Designing a nanobody against a DUF465 protein

A leucine sits among the helices of the DUF465 domain-containing protein from Oecophyllibacter saccharovorans, part of a greasy patch bordered by charged side chains. That surface is our nanobody's target. The structures here are computed, and every verdict on binding is a prediction drawn from them rather than a measurement.

The target sequence: MTDEKALRHLASELSTLSKDFNHLRNKALEEHHAERTPQAGAFEVESETLDEAINQLEQIENERKAGPLSAESEKKVTLLHKLVTDMKGKLPVDRK

The starting nanobody: QVKLEESGGGSVQTGGSLRLTCAASGRTDDTTLMGWFRQAPGKEREFVSGINFITDRKGYADSVKGRFTISRDNAKNTVDLQMNSLKPEDTAIYYCAAIERASSGFPLEDFEYWGQGTQVTVSS

In silico complex, binder last:
């Protein structure tokens, strides 16, 4: 049973990841004088996907305020956690 | 492991309609994306349509936009492709495919699971 506190934590994680990928996109653009590269394009798509996921989570948060989540919404929460894990794995690992 | 089974293929005349269904069974909990690809004789497999289970984003190849509609039935674990205004160039084997990893867009190389395919033939 997903509660409102768990949903807010998930939203925070998604928001942080979206900002991280957007920062990586901006950094890549700076290194290439604002020229869009495949790497900057990839980071942009990841940030956009996370923003779309945040919008879906907002609908789930609203549902939870009205009562228990449906089975469908609980499945989506599970997939949103998977998205967080998968996207964290796509962040560059600091060599130092 | 997820298993995918296509149904609904067949022959129709130009301007006709078909509805393809992909039924997912087995371990479906980790599926994040499902889509339809097609392959005509002598051509490479190409993306037709897909749906992201996390974001609900639907995607369509330019050649099918406005004619094809993808939908998902969460209760039945099926994804359908409604194909209207069919043309001879839509003739192909249509494959259902799925991804378990989160992915951006609908890249062919990311799809891990494939159905056996269903033939769609559109005659003049």
């Amino acid at each position: 049973m997903t509660d409102e506190k768990a949903l807010r934590h998930l939203a925070s994680e998604l928001s942080t990841l979206s900002k991280d990928f957007n920062h990586l996109r901006n950094k890549a653009l700076e290194e290439h004088h604002a020229e869009r590269t495949p790497q900057a394009g990839a980071f942009e798509v990841e940030s956009e996907t996370l923003d779309e996921a945040i919008n879906q989570l907002e609908q789930i948060e609203n549902e939870r305020k009205a009562g228990p989540l449906s089975a469908e919404s609980e499945k989506k929460v599970t997939l949103l956690h998977k998205l967080v894990t998968d996207m964290k794995g796509k962040l560059p690992v600091d060599r130092k | 492991q997820v298993k995918l089974e296509e149904s609904g293929g067949g022959s129709v005349q130009t301007g006709g309609s078909l509805r393809l269904t992909c039924a997912a069974s087995g371990r479906t909990d980790d599926t994040t994306l499902m889509g339809w690809f097609r392959q005509a004789p002598g051509k490479e497999r190409e993306f037709v349509s897909g749906i992201n289970f996390i974001t609900d984003r639907k995607g369509y190849a330019d050649s099918v936009k406005g004619r094809f509609t993808i939908s998902r039935d969460n209760a039945k674990n099926t994804v359908d492709l409604q194909m209207n205004s069919l043309k001879p160039e839509d003739t192909a084997i249509y494959y259902c495919a799925a991804i378990e990893r989160a992915s951006s867009g609908f890249p062919l190389e990311d799809f891990e699971y494939w159905g056996q395919g269903t033939q769609v033939t559109v005659s003049s």

Numbering runs sequentially along each chain, without an antibody scheme. The leucine is the target's L83, which meets both CDR2 and CDR3. Each candidate makes substitutions in the current lead, initially the starting nanobody, and is compared with it.

What happens with I54V and E100D? The pair is predicted to destabilize the complex. In CDR2, I54 rests against the target's L79, L80 and L83, while E100 in CDR3 makes a backbone hydrogen bond with the target's K82. Both side chains get shorter, perhaps loosening the fit, but the candidate has no reliable pose to inspect.

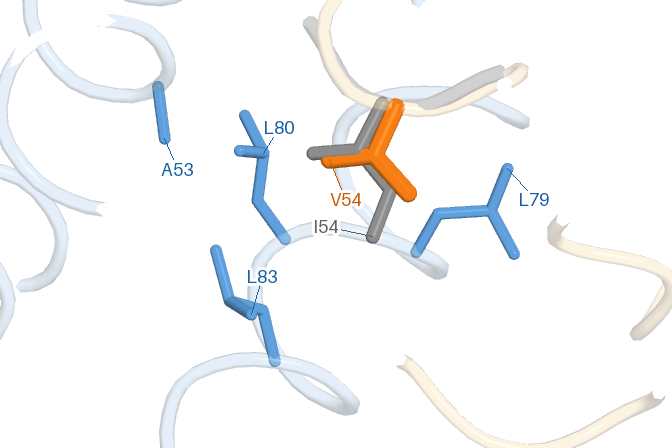
I54V near the target's A53, L79, L80 and L83, with the old side chain gray, the new one orange and target residues blue. In every panel, a dashed line is a polar contact in that particular model; the description keeps to bonds found in a majority of the models.

How do D29W and S104N fare? The prediction is a less stable complex. D29 in CDR1 only grazes the target's L79, and S104 in CDR3 leans on the target's V45. Both replacements add bulk, though without a dependable pose neither can be singled out.

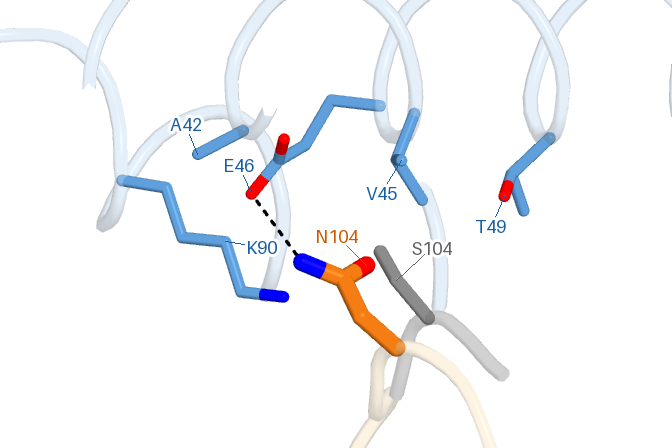
S104N beside the target's V45, E46 and T49.

What about T32V with T55I? Together they are expected to destabilize the complex. CDR1's T32 lies against the target's K82, and CDR2's T55 against E52 and A53, with a backbone hydrogen bond to Q56. Removing hydroxyls may suit these largely polar neighbors poorly, but the new arrangement is uncertain.

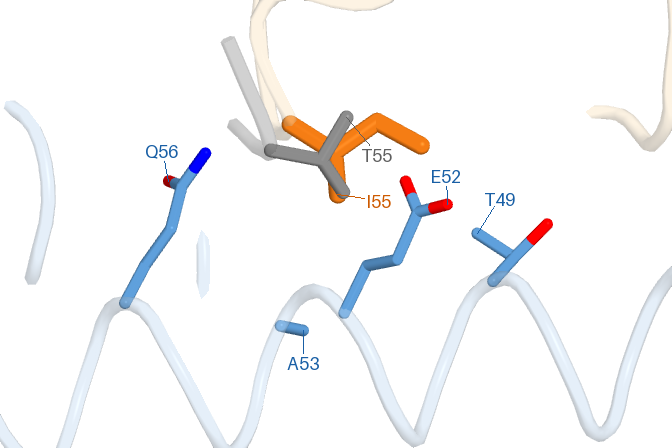
T55I with the target's E52, A53 and Q56.

Do E100T and A102S make a difference? Predicted stability is essentially unchanged, and the current lead stays. T100 retains the backbone hydrogen bond to the target's K82. Also in CDR3, S102 keeps alanine's backbone bond to the target's D86 and adds another hydrogen bond there, but gives up contact with L83. The binder's T55 also loses touch with A53, so gains and losses may cancel.

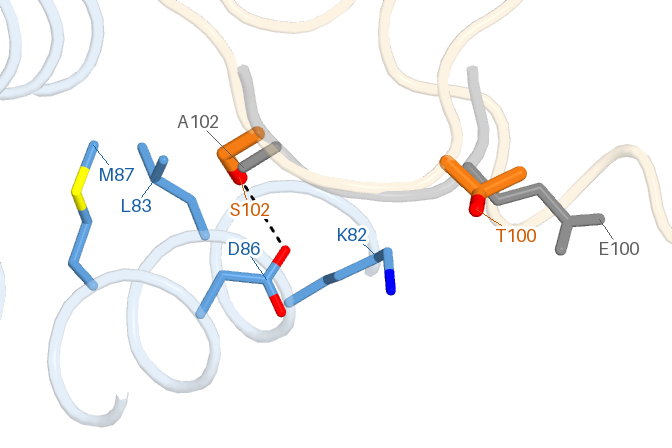
A102S and E100T by the target's K82, L83 and D86.

Where do D30Q and R57E take us? They are predicted to destabilize the complex. CDR1's D30 brushes the target's L79 and K82, and CDR2's R57 brushes E52. A glutamate at 57 could repel E52, although no trustworthy pose shows it.

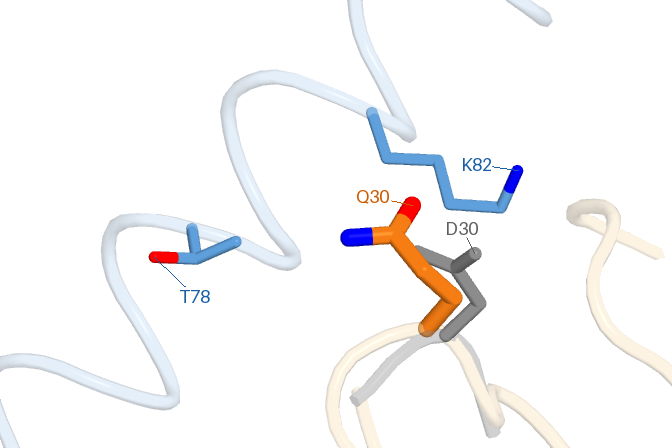
D30Q near the target's T78 and K82.

What do D56Y and S104Q do? Computed stability falls, and the nanobody cannot be placed with confidence. D56 in CDR2 forms a salt bridge with the target's K76, which neutral tyrosine cannot reproduce. Glutamine also needs more room than serine beside the target's V45, so either change could contribute.

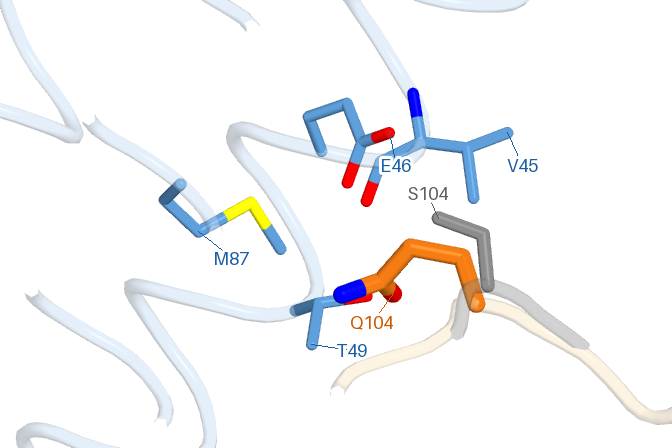
S104Q, overlaid on the earlier design's pose, with the target's V45, E46 and T49.

And I54V paired with S103N? This candidate is also predicted to destabilize the complex. S103 in CDR3 makes only glancing contact with the target's K90, and no clear pose emerges for the asparagine version. The recurrence of I54V suggests that the target's leucines prefer isoleucine's extra carbon, without proving it.

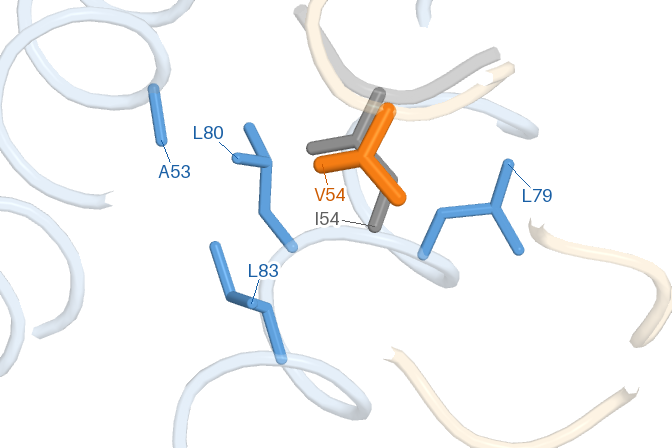
I54V facing the target's L79, L80 and L83.

What comes of D30F and T32A? A less stable complex is expected. These CDR1 substitutions put a ring where aspartate skims the target's L79 and K82, and trim the threonine resting on K82. The resulting pose is too uncertain to explain the loss.

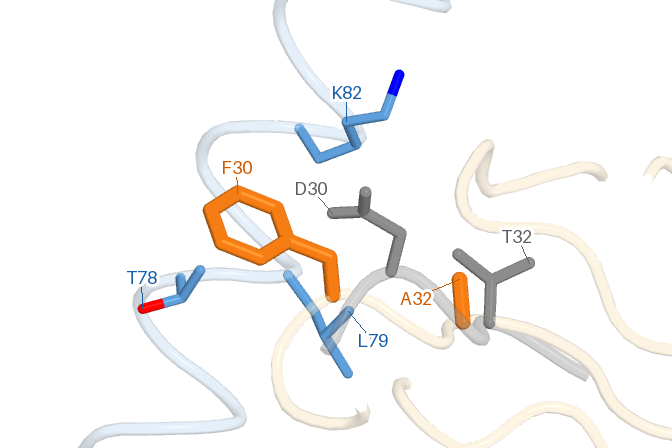
D30F and T32A alongside the target's L79 and K82.

What is the effect of L33M and S103E? They are predicted to stabilize the complex, and this candidate becomes the current lead. Where serine merely grazes the target's K90, E103 has the reach and negative charge to form a salt bridge. That is the likeliest explanation, though CDR1's position 33, which makes no steady target contact before or after, could help indirectly.

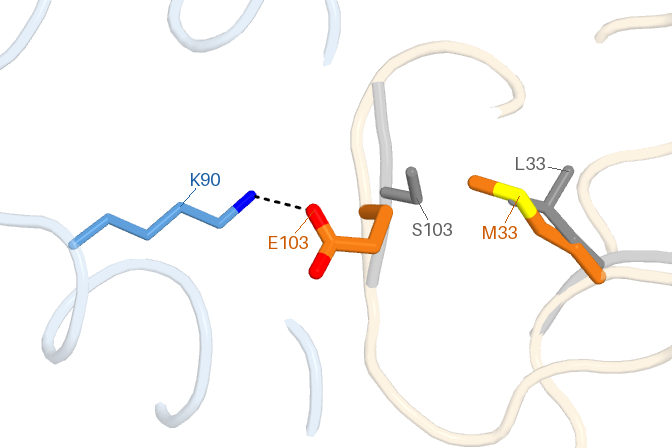
S103E and L33M, with the target's K90.

How does the complex respond to G105E and P107L? It is predicted to be far more stable, so both CDR3 substitutions join the current lead. Glycine has no lasting target contact, whereas E105 rests on the target's V45, presumably through its carbon stem. Position 107 stays clear of the target either way. Replacing a glycine and a proline may also reshape the loop, since the new contact alone hardly explains so large a gain.

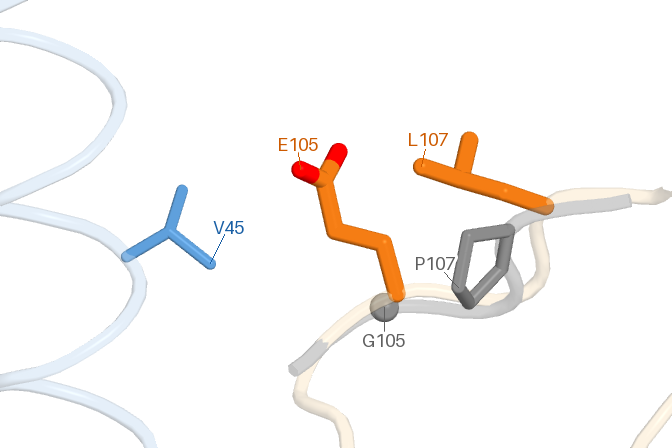
G105E and P107L, with the target's V45.

What follows from K58T and R101K? The pair is predicted to destabilize the complex sharply. CDR2's position 58 has no steady target contact in either form, and CDR3's position 101 still only brushes the target's K82 and D86. The binder's T55 slips off A53, but the contacts do not account for a drop this large.

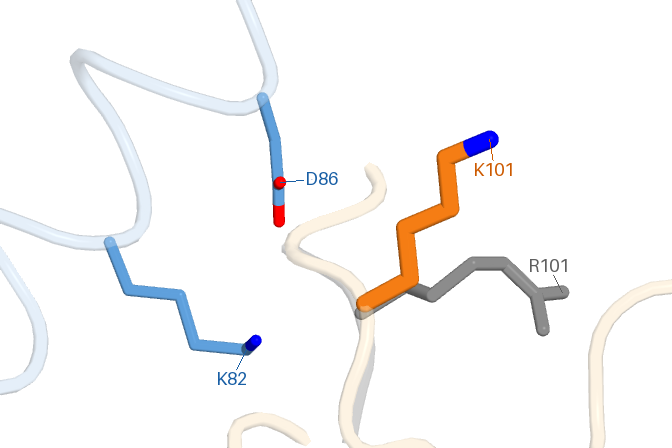
R101K near the target's K82 and D86.

What if we make R57K and S104A? Predicted stability drops steeply. In the current lead, R57 now forms a salt bridge with the target's E52, and S104 lies against V45 and T49 while hydrogen bonding to E46 and T49. Lysine keeps the charge but scarcely reaches E52. Alanine nestles against V45, E46 and T49 but has no hydroxyl to offer. Both losses of polar contact plausibly matter.

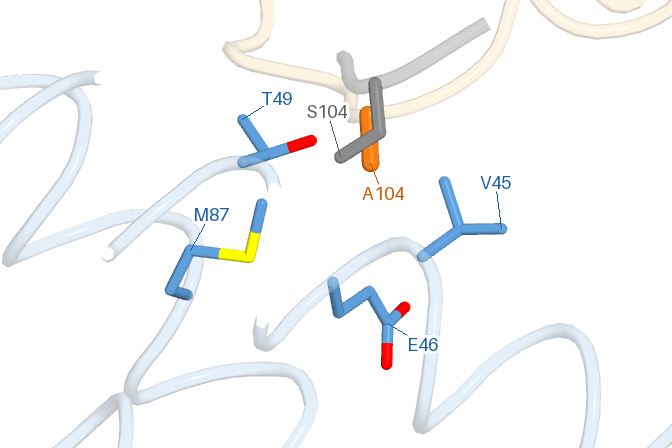
S104A among the target's V45, E46 and T49.

How about S104R and E105R? They are expected to destabilize the complex greatly, and no convincing pose remains. Arginine might seem a match for the target's acidic E46, but it is much larger than the hydrogen-bonding S104. It also reverses the charge at 105, beside the target's V45.

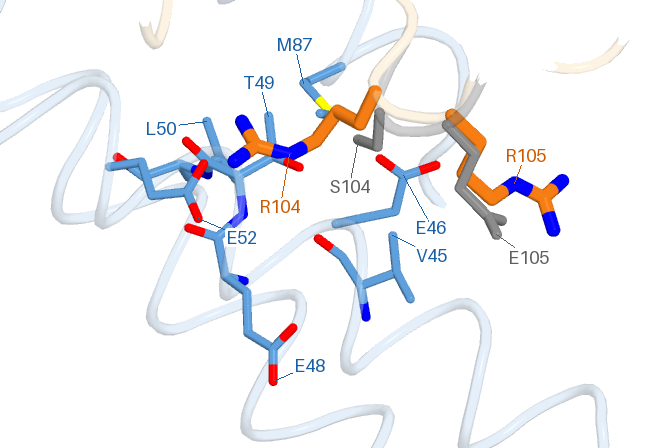
S104R and E105R, overlaid on the earlier design's pose, near the target's V45, E46, E48 and T49.

What do D30L and E103N bring? The modeled complex is much less stable. L30 skims the target's L79 and K82 just as aspartate does, while neutral, shorter N103 gives up the salt bridge and only grazes K90. The binder's T55 also loses A53, and S104 loses its hydrogen bond to E46. This supports a role for the charge at 103, though D30L may share the cost.

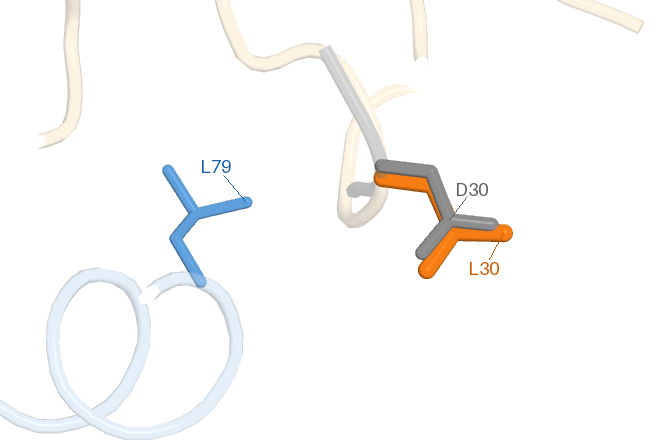
D30L next to the target's L79.

Where do T55I and S104I leave things? A large destabilization is predicted. Isoleucine replaces the threonine beside the target's E52, A53 and Q56, and cannot supply serine's side-chain hydrogen bonding near E46 and T49. Both spots may prefer something small and polar, but the pose is unresolved.

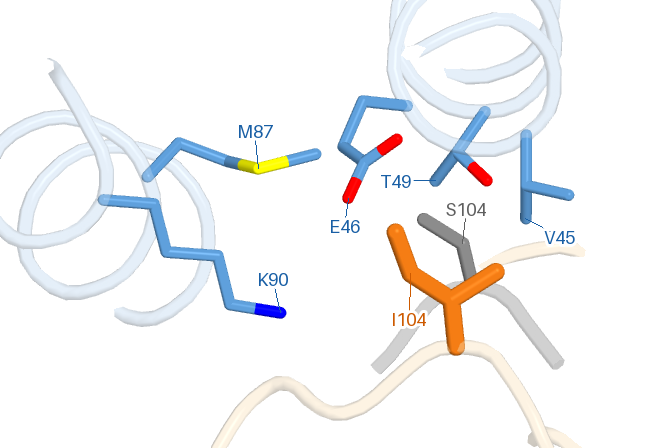
S104I with the target's V45, E46 and T49.

What happens with I54L and L108E? This pair is predicted to destabilize the complex severely, with no settled pose. Leucine branches differently from isoleucine and may fit the target's L79, L80 and L83 less well. L108 has no steady target contact, but adding a charge there could disturb CDR3 itself.

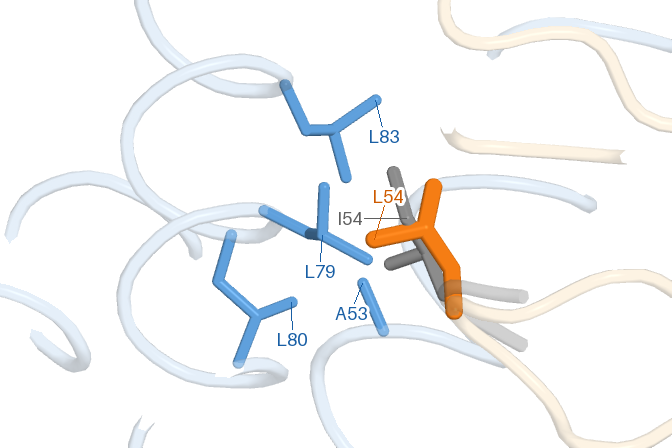
I54L by the target's L79, L80 and L83.

The best design overall carries L33M, S103E, G105E and P107L. It is predicted to form a far more stable complex than the starting nanobody, with a confidently modeled interface.

Its sequence: QVKLEESGGGSVQTGGSLRLTCAASGRTDDTTMMGWFRQAPGKEREFVSGINFITDRKGYADSVKGRFTISRDNAKNTVDLQMNSLKPEDTAIYYCAAIERAESEFLLEDFEYWGQGTQVTVSS

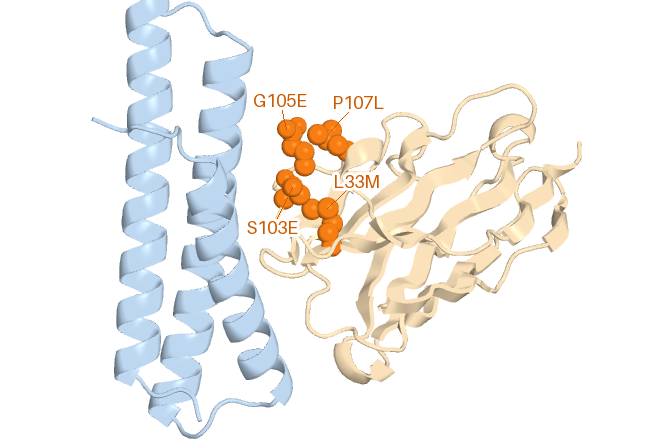
The final complex, with the target pale blue, the binder pale orange and side chains that differ from the start as orange spheres.

So what does this target want? The predictions favor isoleucine at binder position 54 against the target's L79, L80 and L83, surrounded by complementary charges: D56 for K76, R57 for E52 and E103 for K90. They favor a small hydroxyl side chain at 104 for the target's E46 and T49, glutamate at 105 against V45, and threonines at 32, by K82, and 55, by E52, A53 and Q56. Binder positions 100 and 102 make backbone hydrogen bonds with K82 and D86, and tolerate threonine and serine together.

The predictions argue against enlarging position 104, reshaping the side chain at 54 or giving up the salt bridges. Even positions with little target contact, such as 58 and 101, deserve caution. Because the substitutions come in pairs, each single-position preference remains an inference.